User: What chemical problem does this site pose for a nanobody? The target is an eL8/eL30/eS12/Gadd45 domain-containing ribosomal protein from Selenomonadaceae.

Target sequence: MDARMESRIENLLSMAARARRIVSGAFMAEETLRKGRGKYLLLAADAAEETKRKFLDMAERDRVPHVELMTTERLGRCLGKEYRAVAVLIDSGFAERLGAYLHEISTGVD

Starting nanobody: EVQLVESGGGVVQPGGSLRLSCVASRIRIRNYITAWYRQTPGNQRDWLATIISASETYYADSVKGRFTVSRDNAKNTVYLQMNSLRPEDTALYYCRDVYKSYWGQGTLVTVSS

Predicted structure:
């Protein structure tokens, strides 16, 4: 994905973090998904495979949209943290905007 | 290195059906956004369908109702089911991992009598 597309997604996630509409880290993400509050799951590409499998299984069971993006370092930075392997949007507005960005990206060709 | 390999193309009569397959290696397709495109000689690739998750699919107007995108995570495969095929559907069909921008080599579909 080119830098412009990643920057739009990073800005959206940073806005969600400032608005307190995204949770991150394994404990908070798991609790959020178990309670049915998750609207979109994000996984860092370099997260441990065991971690990815766990959260993907949870999201697929509950039909929560999900995507693998960024490194743990970049995802953490978007959220004002050091490193984050997993994050969950808890606001349908931010989740819908993320889905729309990903769809828009998919309709283009390089 | 990630590879996407399309298959299932061939020659079919108008009104026929084909199912294309996109098999991924070195990535888990369940984690990624996969899209289908087609290209005719002298033209740009046209987007057809996108699958983001089992419940999140999108279609171009030209194929909506005739084409269905799906995936089988156990086989690491995304499918494009094409029904009611028309001569204008003749093209080289590609799948793509949208985020990393990995492309397959394409599979040819020819719709003619």

Advisor: The site mixes acidic and basic side chains with hydrophobic patches across helices, strands and loops. A binder has to cover the greasy parts while finding partners for the polar groups it takes out of water. All structures and binding effects here are computed predictions, not measurements. Numbering runs sequentially along each chain rather than following an antibody scheme.

User: With the starting nanobody as the reference, what do S53T and S55T do in CDR2?

Advisor: The design is inferior by the score. In the reference, S53 rests against target H66 and S55 grazes target R63. Threonine keeps the hydroxyl but adds a methyl branch, which might crowd the loop. The new pose is too uncertain to show this or to separate the swaps.

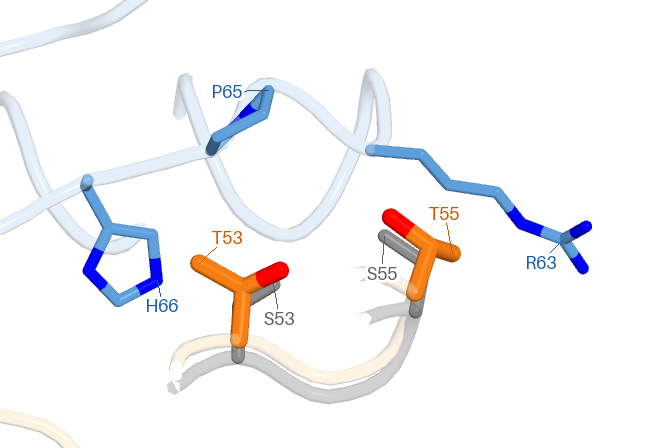
S53T and S55T near target R63, P65 and H66, with old side chains gray, new ones orange and target residues blue. Each close-up shows one of several predicted models, with close polar atoms joined by dashes; the text follows the consensus of the predictions, so the two can differ.

User: What about Y32F in CDR1 with Y58Q in CDR2?

Advisor: Together they are predicted to destabilize the complex greatly. Y32 hydrogen-bonds to target E68 and lies against it, while Y58 packs against target H103. One swap removes a hydroxyl and the other an aromatic ring. Either loss could matter, and no reliable pose emerges to tell them apart.

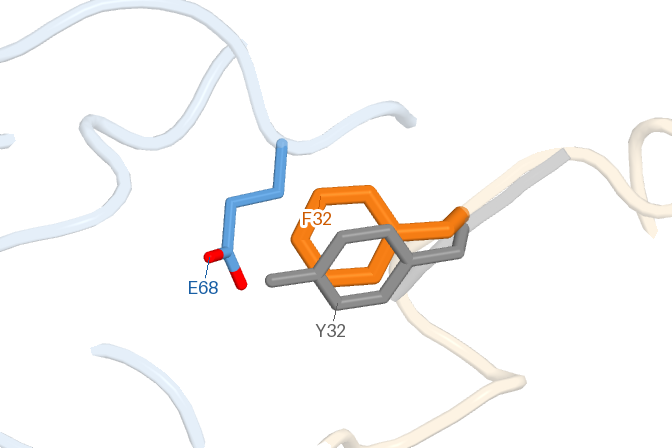
Y32F laid onto the reference pose, beside target E68.

User: And A35S in CDR1 with K100R in CDR3?

Advisor: This pair is expected to hurt badly. A35 only brushes target S106, as K100 does target M1. The new design cannot be placed with confidence, and such faint original contacts don't explain the drop.

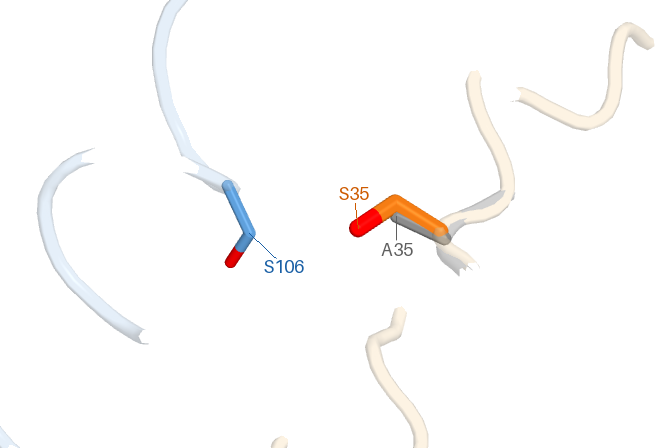
A35S laid onto the reference pose, beside target S106.

User: How does S55G fare alone?

Advisor: It is far inferior by the score, with no dependable pose. Serine makes so little contact with target R63 that losing it seems an inadequate explanation. Glycine allows more backbone conformations, so I suspect a looser CDR2.

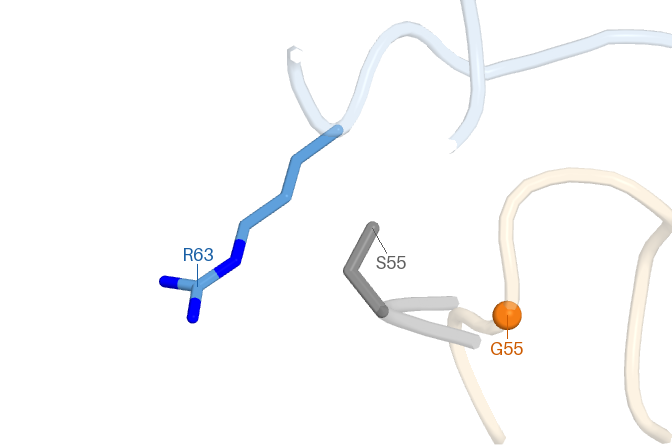
S55G laid onto the reference pose, beside target R63.

User: What happens with T50N, also in CDR2?

Advisor: The prediction is a strongly destabilized complex. T50 both hydrogen-bonds to target S106 and nestles against it. Asparagine can form hydrogen bonds too, but it reaches farther and has no methyl group. The fit may depend on threonine's compact shape, though asparagine's placement is unresolved.

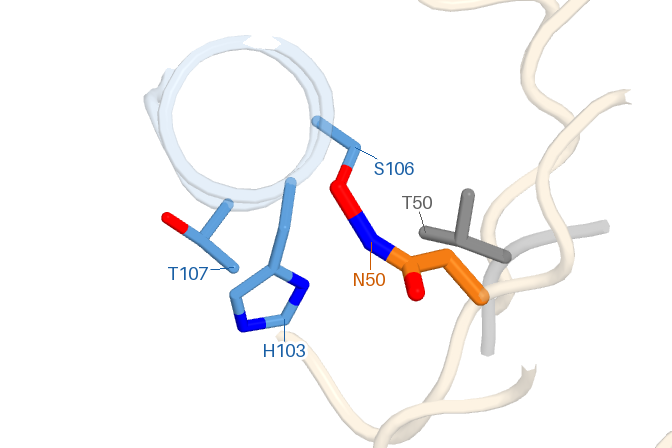
T50N with target H103, S106 and T107.

User: What does R30K do in CDR1?

Advisor: It is about level by the score, so the reference keeps arginine. R30 lies along target L56 and forms salt bridges with target D57 and E60. K30 keeps the L56 contact, loses both bridges and gains a backbone hydrogen bond to target H66. Either the new bond compensates, or those bridges contribute less than their number suggests.

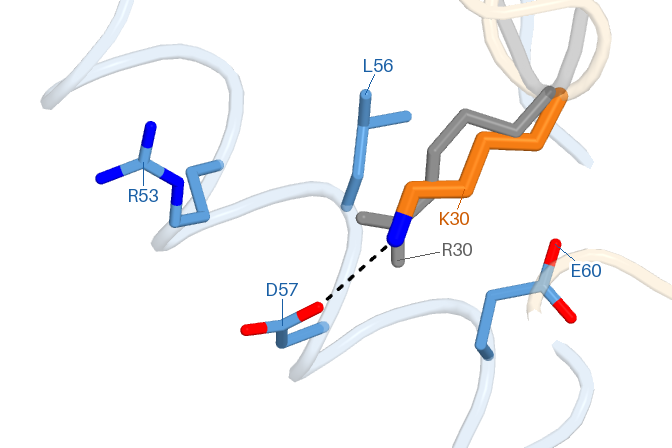
R30K among target R53, L56, D57 and E60.

User: How about S53L with S55I?

Advisor: That is expected to hurt. Two small polar residues, beside target H66 and R63 respectively, become bulky hydrophobic ones, and the binding arrangement turns uncertain. As with the threonines, branched side chains may fit this stretch poorly, but neither swap can be singled out.

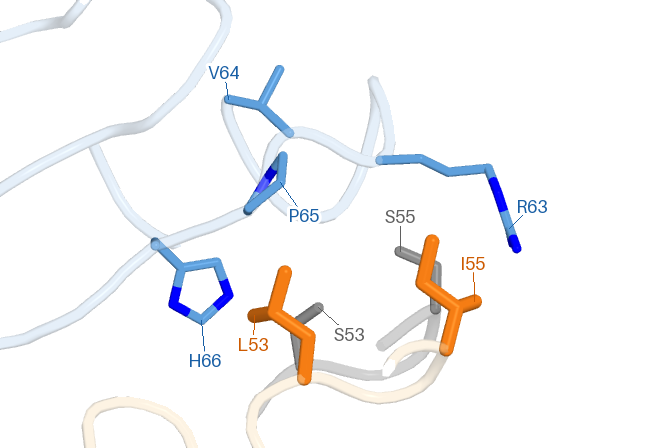
S53L and S55I near target R63, V64, P65 and H66.

User: What is the effect of I52V in the same loop?

Advisor: By the score, it is markedly inferior. I52 sits lightly among target Y40, H66, G99, L102 and H103. Valine is just one carbon smaller, yet it yields no trustworthy pose. Isoleucine may fill a space bordered by all these residues, although no single contact accounts for so large an effect.

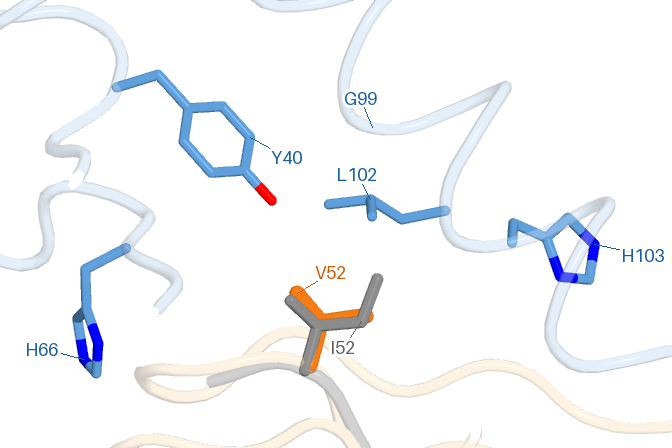
I52V laid onto the reference pose, among target Y40, H66, G99, L102 and H103.

User: And Y58L together with S101N in CDR3?

Advisor: A large destabilization is predicted, and the pose is in doubt. Leucine is hydrophobic but lacks the flat ring that Y58 sets against target H103. S101 has no lasting contact with the target, which makes position 58 the likelier cause without proving it.

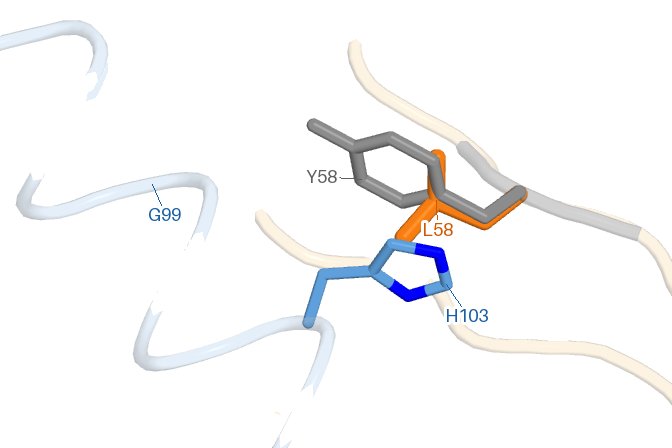
Y58L laid onto the reference pose, near target G99 and H103.

User: What comes of E56V in CDR2?

Advisor: It is superior by the score and becomes the reference. The binder's E56 skims target Y40, P65 and G99, while V56 retains only a light touch on P65. With no new contact to credit, I infer that a small hydrophobic group suits this spot better than a carboxylate that has no charged partner.

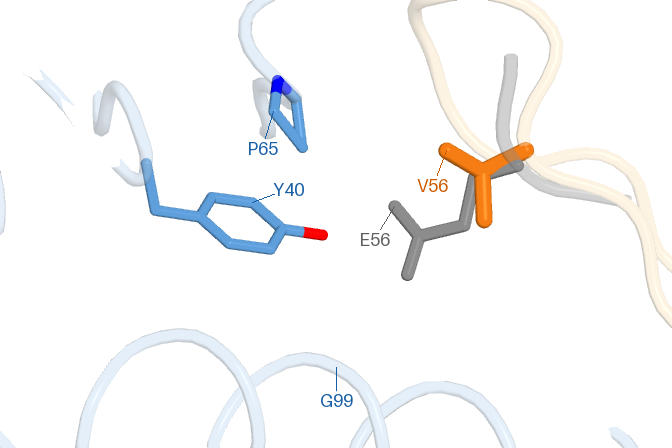
E56V near target Y40, P65 and G99.

User: On that background, what do Y32E and T50R do?

Advisor: They are expected to hurt severely. Y32E puts a negative charge where tyrosine bonds to the negatively charged target E68. T50R puts a long cation where threonine fits against target S106. Repulsion and crowding are both plausible, but the modelled complex is too unsure to confirm either.

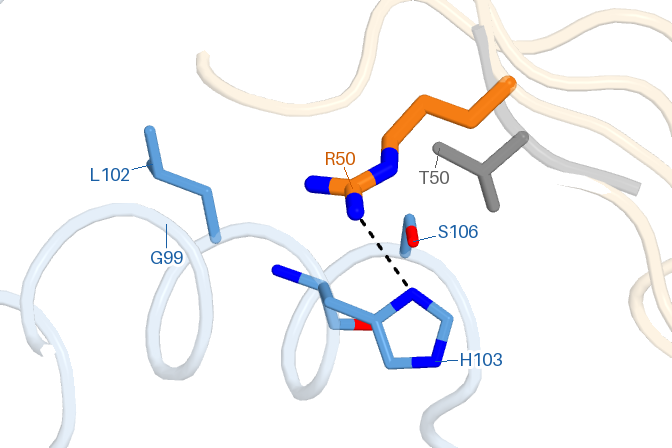
T50R with target G99, L102, H103 and S106.

User: What about T34M in CDR1?

Advisor: The swap is predicted to destabilize the complex substantially, leaving no clear binding mode. T34 makes no consistent target contact, so the interface offers no explanation. Methionine could disturb the nanobody's own packing beneath the loop.

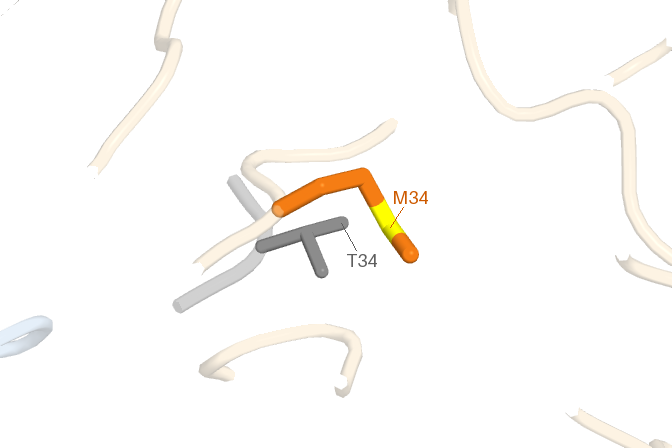
T34M, with no target residue close enough to be drawn.

User: How does Y58T do by itself?

Advisor: It comes out far inferior by the score, and its position on the target is unsettled. Threonine offers a hydroxyl but neither the reach nor the ring that tyrosine brings to target H103. This isolates position 58 and, alongside the glutamine and leucine designs, suggests that the aromatic side chain matters.

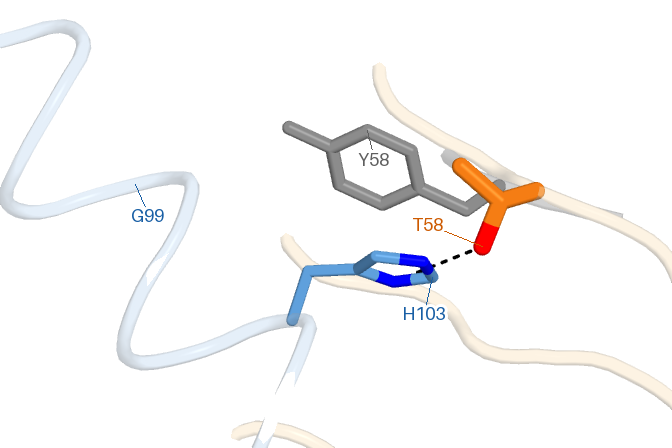
Y58T near target G99 and H103.

User: What does R96N do in CDR3?

Advisor: Expect it to hurt a great deal. R96 hydrogen-bonds to the backbone of target G108, in the loop following a helix. Asparagine is neutral and much shorter, so it probably cannot span that gap, though there is no firm pose to check.

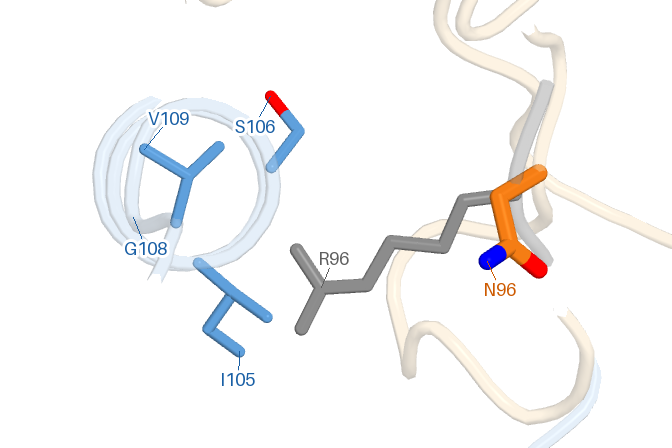
R96N with target I105, S106, G108 and V109.

User: And R96H with Y99R?

Advisor: The complex is predicted to be much less stable, and the new contacts cannot be trusted. Histidine also shortens the reach toward target G108. Y99 packs against target M1 and L69 and hydrogen-bonds to target E6 and the backbones of M1 and M70. Arginine might pair with E6 but would hardly reproduce the ring's fit. The two effects remain entangled.

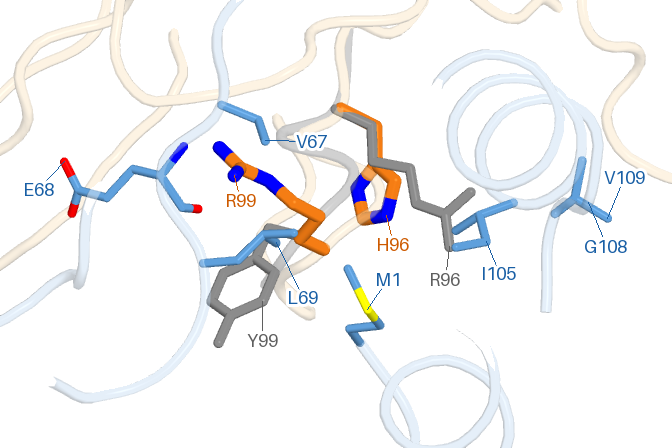
Y99R and R96H laid onto the reference pose, near target M1, E68, L69, I105 and G108.

User: What happens with V98S in that loop?

Advisor: The design is inferior by the score, by a wide margin. V98 presses against target I105 and S106, while the serine design finds no convincing pose. A smaller, polar side chain presumably leaves the hydrophobic I105 poorly covered.

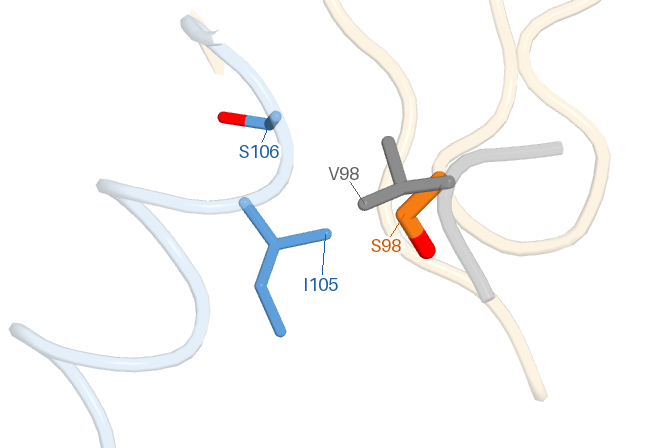
V98S beside target I105 and S106.

User: How does S55P fare with K100R?

Advisor: The pair is predicted to stabilize the complex greatly, and both swaps join E56V in the reference. P55 grazes target R63 just as serine does. Where K100 only brushes target M1, R100 forms a salt bridge with target E68. Elsewhere, a like-charge encounter between binder R28 and target R53 disappears.

Proline may hold CDR2 in a useful shape, which would fit the poor result with flexible glycine and needs no branched side chain. Still, neither swap is isolated, and K100R also appears in the much inferior design with A35S.

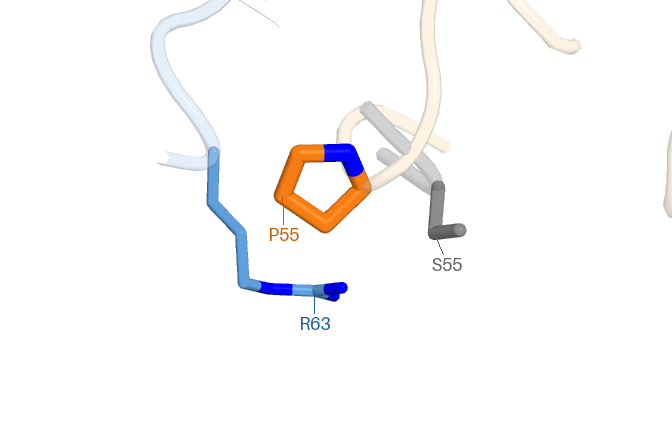
S55P beside target R63.

User: What does N31G do in CDR1?

Advisor: It is expected to help, and it is carried forward. In the reference, N31 hydrogen-bonds to target E68 and packs against it, whereas G31 meets E68 backbone to backbone. Binder R28 gains a salt bridge to E68 as R100 loses its own, and R28 also comes near the like-charged target K52. Removing the side chain may let the loop settle against the target strand and give R28 room. The gain despite losing R100's bridge suggests that this particular pairing is dispensable.

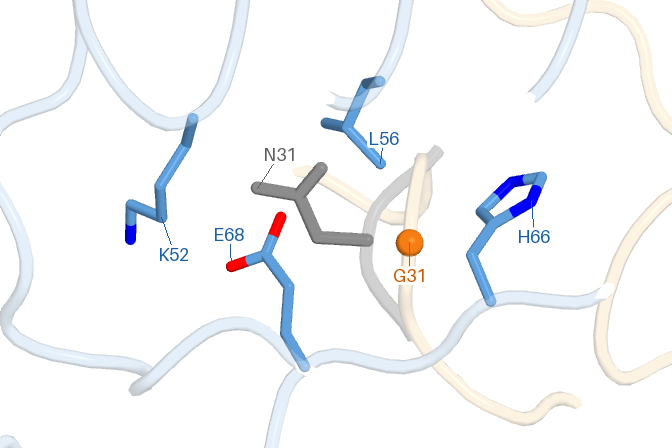
N31G with target K52, L56, H66 and E68.

User: Which design is best overall?

Advisor: The one carrying N31G, S55P, E56V and K100R. It is far superior to the start by the score, and its interface is predicted with confidence.

Final sequence: EVQLVESGGGVVQPGGSLRLSCVASRIRIRGYITAWYRQTPGNQRDWLATIISAPVTYYADSVKGRFTVSRDNAKNTVYLQMNSLRPEDTALYYCRDVYRSYWGQGTLVTVSS

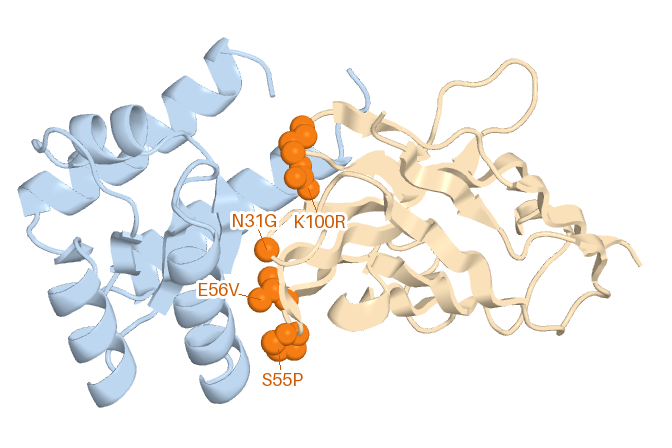
The whole final complex, with the target pale blue, the binder pale orange and side chains that differ from the start as orange spheres.

User: So what does this target want from a binder?

Advisor: The predictions favor polar partners along the target strand that carries E68. In the final model, binder G31 pairs with its backbone, Y32 hydrogen-bonds to it, and R28 bridges both E68 and target E49. Binder R30 reaches the acidic target D57 and E60, although lysine does about as well.

Along the target helix from G99 to T107, they favor closely fitted side chains: isoleucine at binder position 52 against L102, tyrosine at 58 against H103, threonine at 50 against S106, and valine at 98 against I105. Beyond the helix, the long R96 reaches the backbone of target G108. Binder Y99 ties together target M1, E6, L69 and M70, though it is never swapped alone. The unvaried binder residues I33, Y37, W47 and W103 add packing against target V67, L102, H103, T107 and V109.

In CDR2, the favored design keeps a small serine at 53 against target H66, with proline at 55 and valine at 56 resting on target R63 and P65. The predictions argue against shrinking binder positions 52, 58, 96 or 98, lengthening 50, putting glycine at 55 or methionine at 34, and leaving an unpaired acid at 56.